Student: The target is the LeuA allosteric (dimerisation) domain-containing protein of 2-isopropylmalate synthase from Kribbella, possibly one domain of it: MTEPSTSWQLDAITYSGGTQDGPRANVKLSRAAEQVQAEGSGTGLVDAVCNSISQATSVEARVVAFRAYSVGPGSEAVGEVELEVELPGRRVAVRASSTDVVEAAGLALVAALNQYNAKRPARG

The starting design is a 68-residue minibinder: SSTVRLKSPLAAIDMLAQLQRQGGRLEAIHEDGIFTMQALDPDKTGTVNYTDDDGKERTLEVKPKNEN

Co-folded model of the target and the binder:
């Protein structure tokens, strides 16, 4: 298995939101021996998840476009999300799959961070 | 299919998440401020509330592609 040294893994997402409270999310991420956790709020559950991931990694990532579609038959279809994500200095295109669109978006955002870190535009 | 103007991709994904929680398969695209959604299961119709680009609350019914 070959991975970049800065690869993030999305270990957990929890989220909530009701008529009295706005959407909130908590995320846990890890890479190598580092583990981080953050909470965030947003205008919706996906926004809250994205803000939580940006807080946990200290990298601002913005979704600028997406496509989402089901793959496979019937009610067990796996959802696939394709995101275009703007990060400091460039945009990246990524995809992820889950039966839960909120999770798929979170996974795709983490994939965007990993792709961004692997393709640094400049050398020190 | 149902199409709305919606500048925010995050608002669009949140609409998609609401619709998915109603138990149907979906296909959706958000690009250039246009959000298009289609329910893929013939027995399912979804209803979603959203705030449009002018800040007004709206309700959208998303129907299967082959209802008629």
């Amino acid at each position: 298995m070959t991975e970049p040294s800065t690869s993030w893994q999305l270990d957990a997402i929890t989220y909530s939101g009701g008529t009295q409270d706005g959407p909130r999310a908590n995320v846990k991420l890890s890479r190598a021996a580092e583990q981080v956790q953050a909470e965030g709020s947003g205008t919706g559950l996906v926004d809250a998840v994205c803000n939580s991931i940006s807080q946990a990694t200290s990298v601002e990532a913005r979704v600028v476009a997406f496509r989402a579609y089901s793959v496979g038959p019937g009610s067990e279809a796996v959802g696939e999300v394709e995101l275009e994500v703007e990060l400091p200095g460039r945009r990246v295109a990524v995809r992820a799959s889950s039966t839960d669109v909120v999770e798929a978006a979170g996974l795709a955002l983490v994939a965007a961070l990993n792709q961004y870190n692997a393709k640094r535009p400049a050398r020190g | 299919s149902s199409t709305v103007r919606l500048k925010s991709p995050l608002a669009a994904i949140d609409m998609l998440a609401q619709l998915q929680r109603q138990g149907g398969r979906l296909e959706a695209i958000h690009e250039d401020g246009i959000f298009t959604m289609q329910a893929l299961d013939p027995d399912k119709t979804g209803t979603v509330n959203y705030t449009d680009d002018d800040g007004k609350e709206r309700t959208l019914e998303v129907k299967p592609k082959n209802e008629n």

Where do they meet?

Tutor: The binder's first helix lies against a hydrophobic patch that includes target V46, F66 and V101. Its second strand pairs with the target's backbone at F66, A68 and S70. None of these binders has been made or tested, so structures and binding effects alike are predictions.

Student: What does F to L at position 35 do?

Tutor: F35, on the binder's third strand, rests against target F66. The edit is computed to be favorable, and this design becomes the template, the running best on which edits are made. L35 only grazes F66, and binder E31 loses its salt bridge to target R67, so the contacts don't explain the gain.

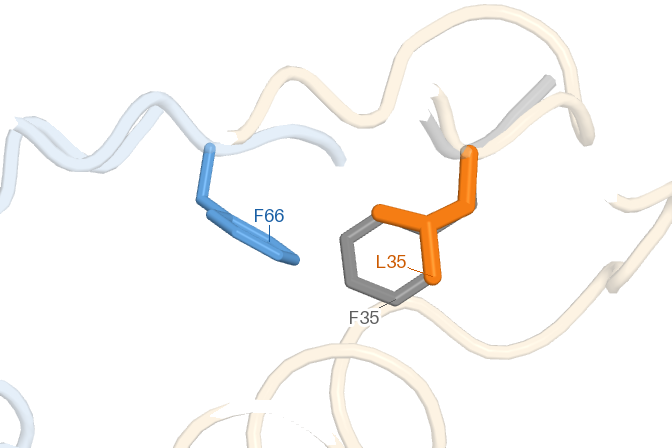
F to L at position 35 beside target F66, with the old side chain gray, the new one orange and target residues blue. These views use one predicted model apiece and draw its polar contacts as dashes; the text goes by what most predictions agree on, which may be fewer bonds.

Student: And I to L at position 13?

Tutor: I13 sits in the helix, against target V46 and F66. Leucine is computed to be strongly favorable and is kept. It touches the same two residues, so shape is the likely reason: branching farther from the backbone suits a helix and may fit this patch better.

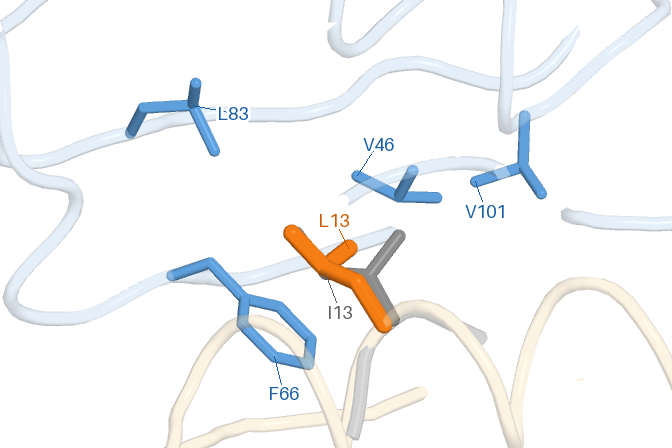
I to L at position 13, with target V46, F66, L83 and V101.

Student: What about Q to K at position 20?

Tutor: In the template, this helix residue touches target V71, G72 and V101 and hydrogen-bonds to the backbone of G72, T99 and V101. The edit is computed to be unfavorable and is dropped. K20 touches target A77 and V101 but bonds only to A77's backbone. An amide both donates and accepts hydrogen bonds, which lysine probably cannot make up for.

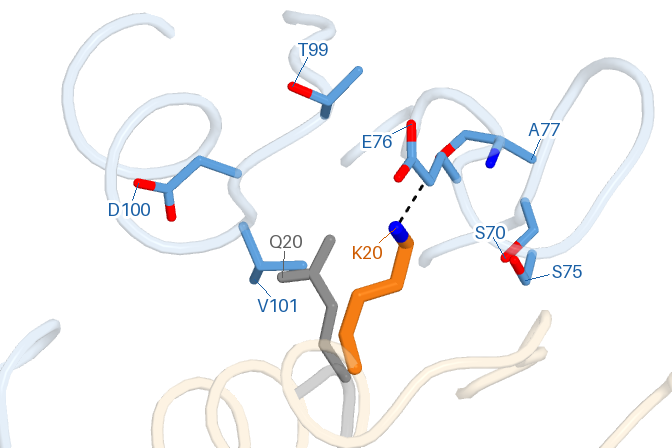
Q to K at position 20, with target A77, T99 and V101.

Student: How does L to F at position 16 fare?

Tutor: L16 reaches from the helix to target V71 and V101. Computed to be favorable, phenylalanine joins the template. Its ring spans target A68, Y69 and V101, probably filling the space between helix and target strand more fully. Nearby, binder Q20 trades its contacts with target V71 and G72 for a hydrogen bond to S70.

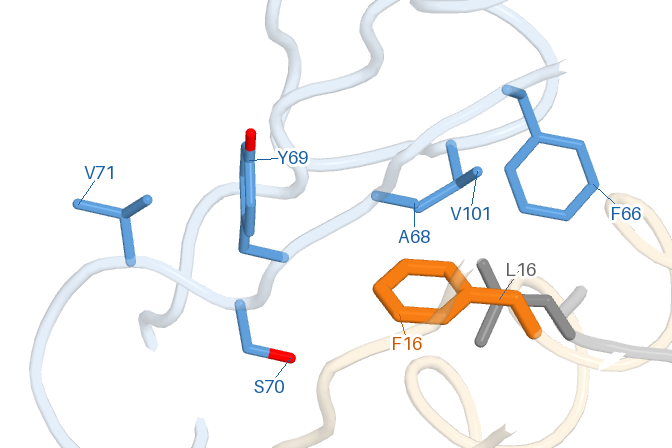
L to F at position 16, with target A68, Y69, V71 and V101.

Student: What if a design combines L to I at position 13, R to K at position 21 and L to I at position 35?

Tutor: L13 touches target V46 and F66, R21 on the helix forms a salt bridge with target D100, and L35 grazes F66. The combination is computed to be strongly unfavorable, so the template stands. I13 keeps the same partners and I35 rests on F66, but K21 loses the bridge. The earlier comparison at position 13 makes that edit a suspect, though the others may contribute.

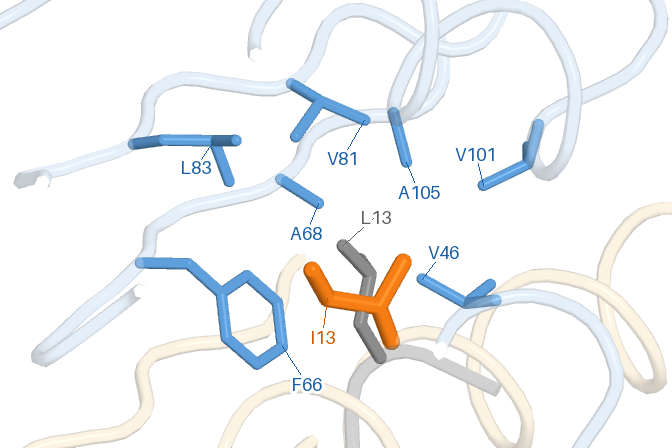
L to I at position 13, with target V46, F66, V81 and L83.

Student: And A to V at position 17?

Tutor: A17, in the helix, lies against target V101. Valine is computed to be unfavorable and is left out. It also reaches target V102, but binder L10, Q20 and R25 each lose an interaction. A bulkier, branched residue may nudge the helix out of place.

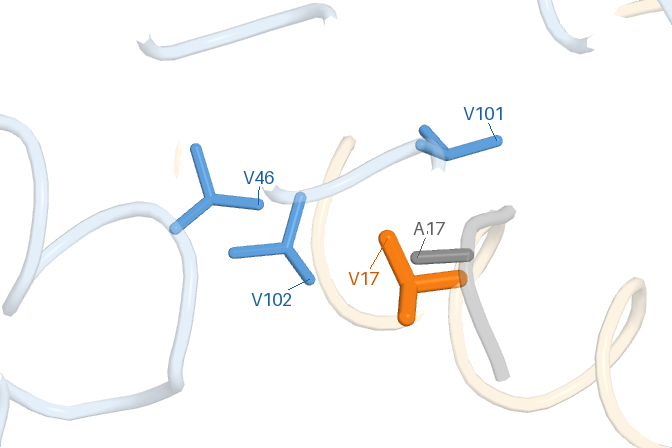
A to V at position 17, with target V46, V101 and V102.

Student: What about S to T at position 2, L to A at position 26 and E to N at position 67 together?

Tutor: Binder S2, on the first strand, and E67, near the chain's end, have no lasting target contact. L26, on the second strand, bonds to target S70 through its backbone. This design is computed to be neutral, leaving the template unchanged. A26 keeps those bonds, which presumably don't need the leucine side chain.

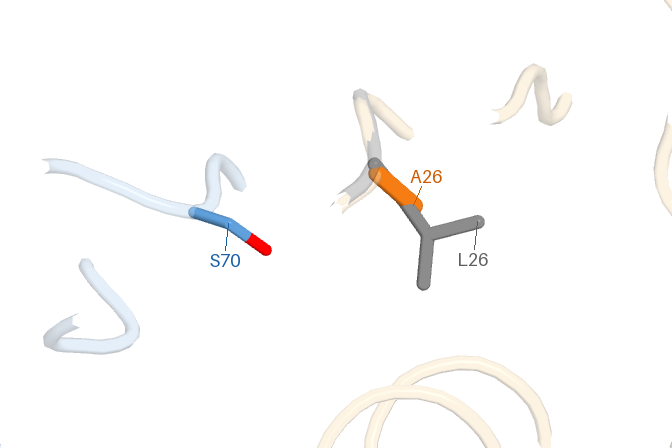
L to A at position 26, with target S70.

Student: What happens with F to Y at position 16?

Tutor: F16 contacts target A68, Y69 and V101. The computed effect is neutral, and phenylalanine stays. Y16 keeps those contacts and adds hydrogen bonds to target Y69 and S70. These may only repay the cost of taking water away from the hydroxyl.

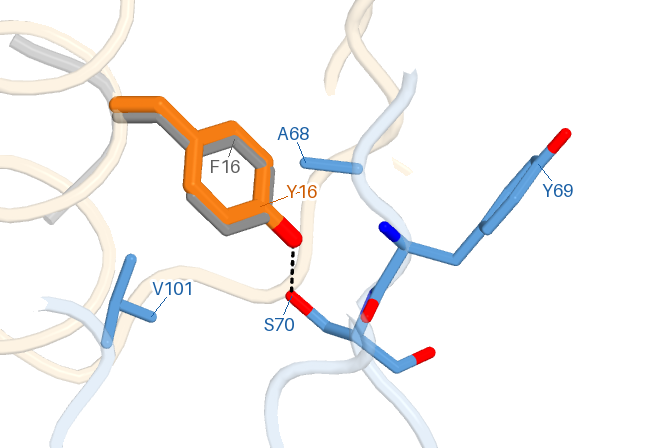
F to Y at position 16, with target A68, Y69, S70 and V101.

Student: And L to Q at position 35?

Tutor: L35 just brushes target F66. Glutamine is computed to be strongly unfavorable and is discarded. It brushes F66 too, while binder L10 loses contact with target V46. So small a shift hardly explains the result. Perhaps position 35 needs a nonpolar residue to support the binder's own fold.

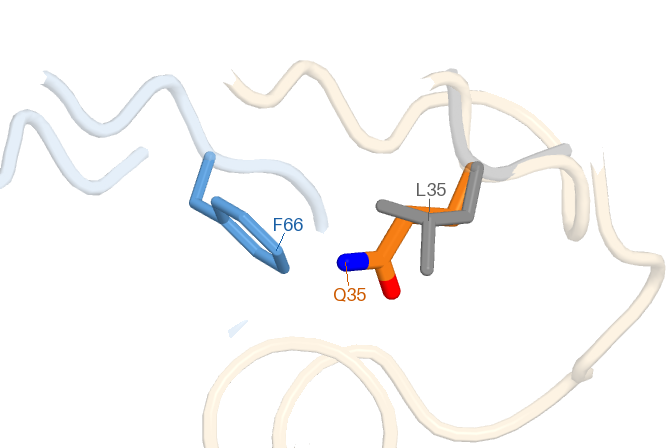
L to Q at position 35, with target F66.

Student: How about R to L at position 25?

Tutor: R25, in a binder loop, leans on target S70 and hydrogen-bonds to the backbone of G72. The edit is computed to make little difference and isn't adopted. L25 keeps the S70 contact without the bond, suggesting that the bond contributes little.

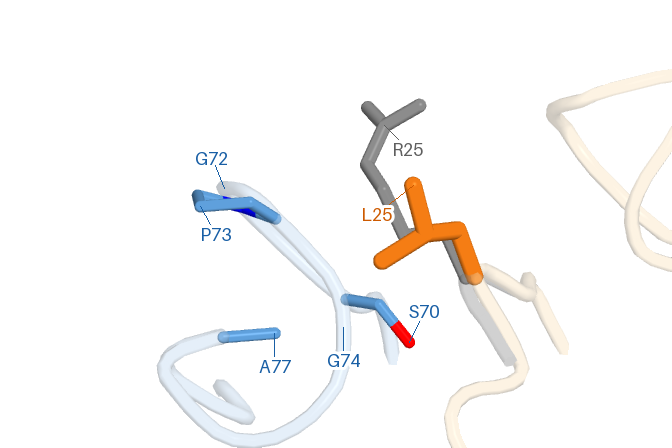
R to L at position 25, with target S70, G72 and P73.

Student: And R to V at position 21?

Tutor: R21 pairs with the negative charge of target D100. Replacing it is computed to be unfavorable, so arginine stays. V21 has no stable target contact. The lost salt bridge is the likely cost, perhaps along with valine's poor fit to helices.

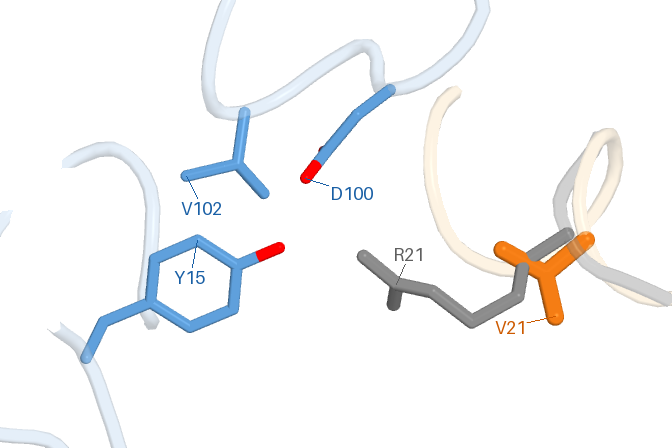
R to V at position 21, with target Y15, D100 and V102.

Student: What does D to V at position 14 do?

Tutor: D14, in the binder's helix, touches target G44 and V46 and hydrogen-bonds to the backbone of L45 and V46. This edit is computed to be strongly unfavorable and is dropped. V14 retains only the V46 contact, and binder Q20 and R25 lose hydrogen bonds too. Aspartate probably caps the exposed backbone NH groups at the start of a target helix, which valine cannot do.

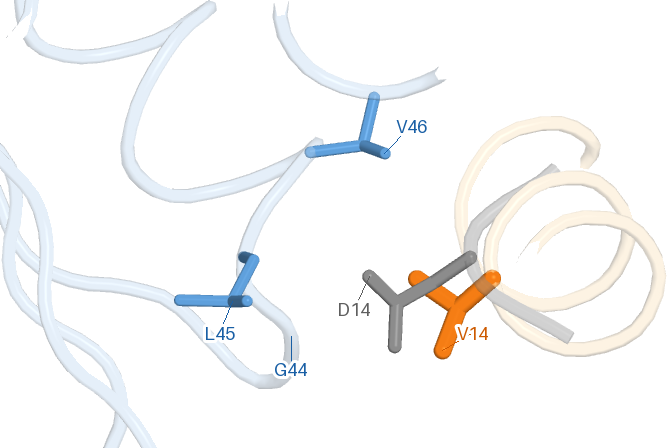
D to V at position 14, with target G44, L45 and V46.

Student: And A to T at position 12?

Tutor: A12 faces target F66 from the helix and touches it. Threonine is computed to be strongly unfavorable, so alanine remains. T12 still touches F66, and the contacts offer no explanation. There may be too little room for a branched, partly polar side chain.

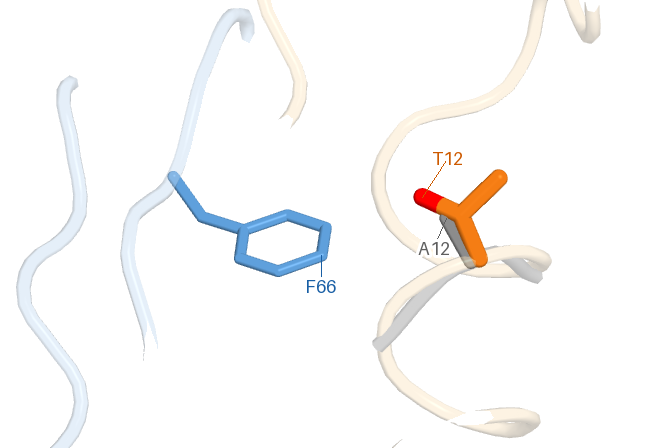
A to T at position 12, with target F66.

Student: What comes of Q to H at position 20, G to L at position 24 and T to I at position 47?

Tutor: Q20 hydrogen-bonds to target S70, loop residue G24 skims S70, and T47, on the binder's fourth strand, has no lasting target contact. Together the edits are computed to be favorable, and all three enter the template. H20 keeps the S70 bond, nestles against target S70, A77, V78 and V101, and bonds to the backbone of A77 and T99. L24 and I47 gain no contacts. Histidine is thus a plausible source of the gain, but no design isolates it.

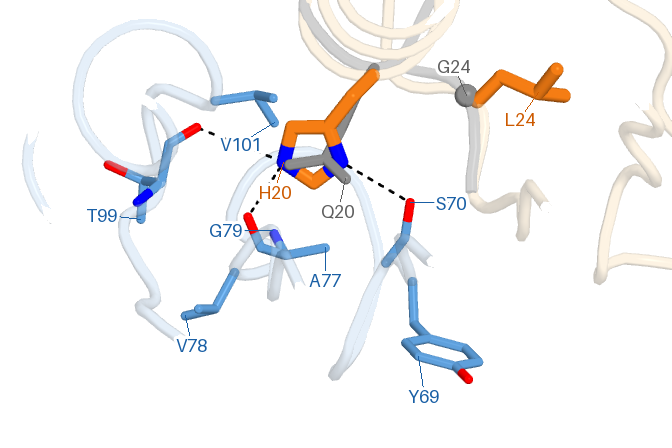
Q to H at position 20 and G to L at position 24, with target S70, A77, V78, T99 and V101.

Student: What about L to H at position 24?

Tutor: L24 makes only glancing contact with target S70. The swap is computed to be neutral, and leucine stays. H24 is just as marginal, so the side chain here probably matters little.

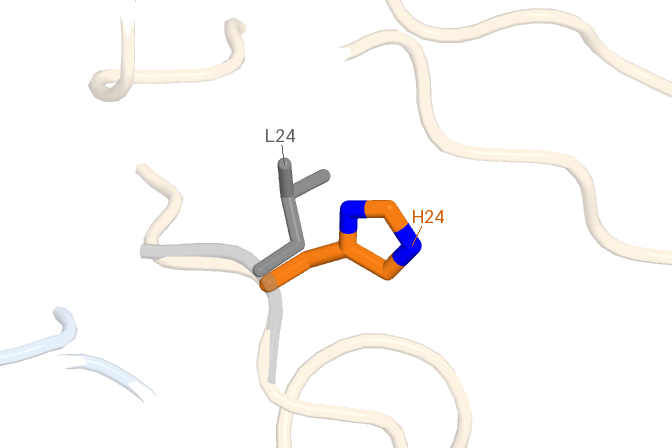
L to H at position 24, with no target residue near enough to draw.

Student: And E to F at position 27?

Tutor: E27, on the second strand, lightly touches target A68 and Y69. No real change is computed, and the template holds. F27 settles against Y69, but that extra contact apparently adds little.

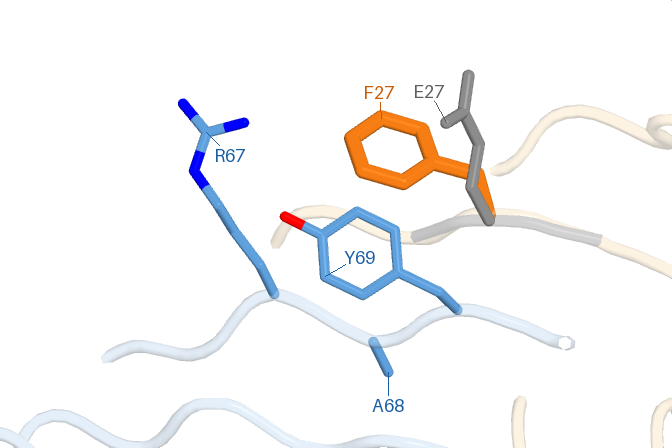
E to F at position 27, with target R67, A68 and Y69.

Student: How does a design fare with P to M at position 9, D to S at position 14 and E to I at position 27?

Tutor: P9, early in the helix, touches target V63 and V64, D14 bonds to the backbone of target L45 and V46, and E27 skims target A68 and Y69. The set is computed to be strongly unfavorable and is discarded. M9 adds contacts with target A65 and F66, S14 keeps the backbone bonds, and I27 rests on Y69. However, binder H20 loses its bond to target T99, and R21 its salt bridge. Losing proline's rigidity or aspartate's charge could be responsible, but the effects can't be separated.

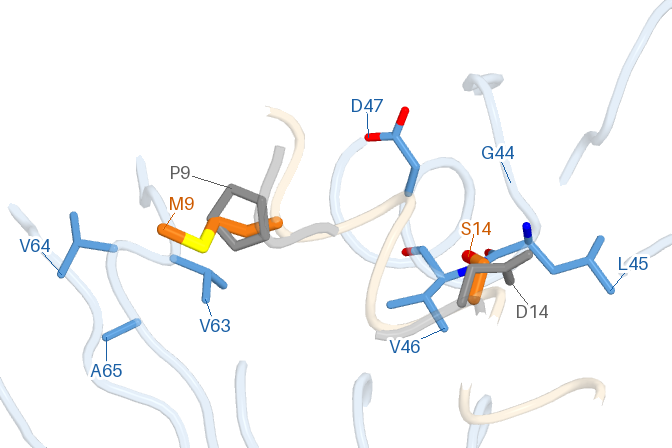
P to M at position 9 and D to S at position 14, with target L45, V46, V63 and V64.

Student: And F to L at position 16?

Tutor: F16 covers target A68, Y69 and V101. Leucine is computed to be unfavorable, so the ring stays. L16 reaches only V101, which supports the idea that this position needs to extend to the target's strand.

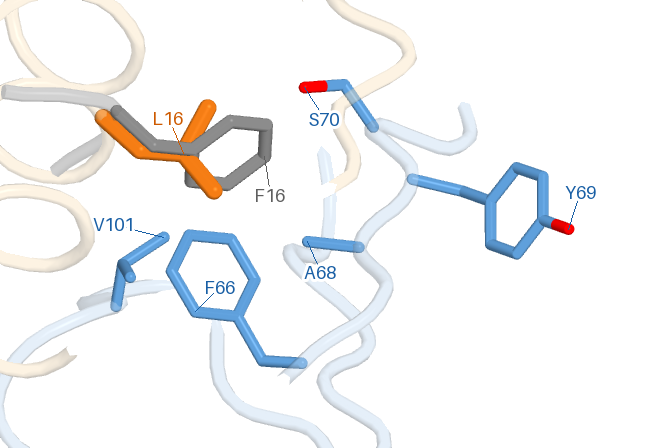
F to L at position 16, with target A68, Y69 and V101.

Student: Which design comes out best overall?

Tutor: The template carrying L13, F16, H20, L24, L35 and I47: SSTVRLKSPLAALDMFAQLHRQGLRLEAIHEDGILTMQALDPDKTGIVNYTDDDGKERTLEVKPKNEN

It is computed to be far more favorable than the start, and its interface is predicted with confidence.

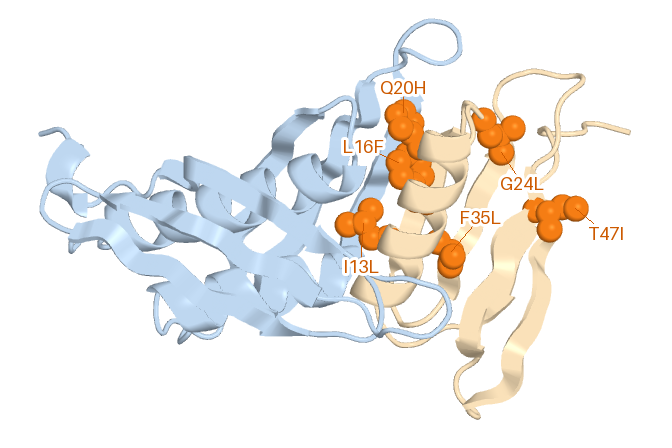
The final complex, with the target pale blue, the binder pale orange and side chains that differ from the start as orange spheres.

Student: So what does this target want from a binder?

Tutor: The predictions favor a helix fitted closely to target V46, F66 and V101, beside a strand paired with the target's backbone. On that helix they favor leucine at 13, an aromatic ring at 16, and small alanines at 12 and 17. Around these, they favor aspartate at 14 for the start of the target helix, arginine at 21 for target D100, and histidine or glutamine at 20 for hydrogen bonding. Leucine is preferred at 35, while binder positions 24 to 27 appear tolerant.

They argue against branched residues replacing those alanines, isoleucine at 13, valine at 14 or 21, lysine at 20 and glutamine at 35. Added contacts alone do not ensure better predicted binding.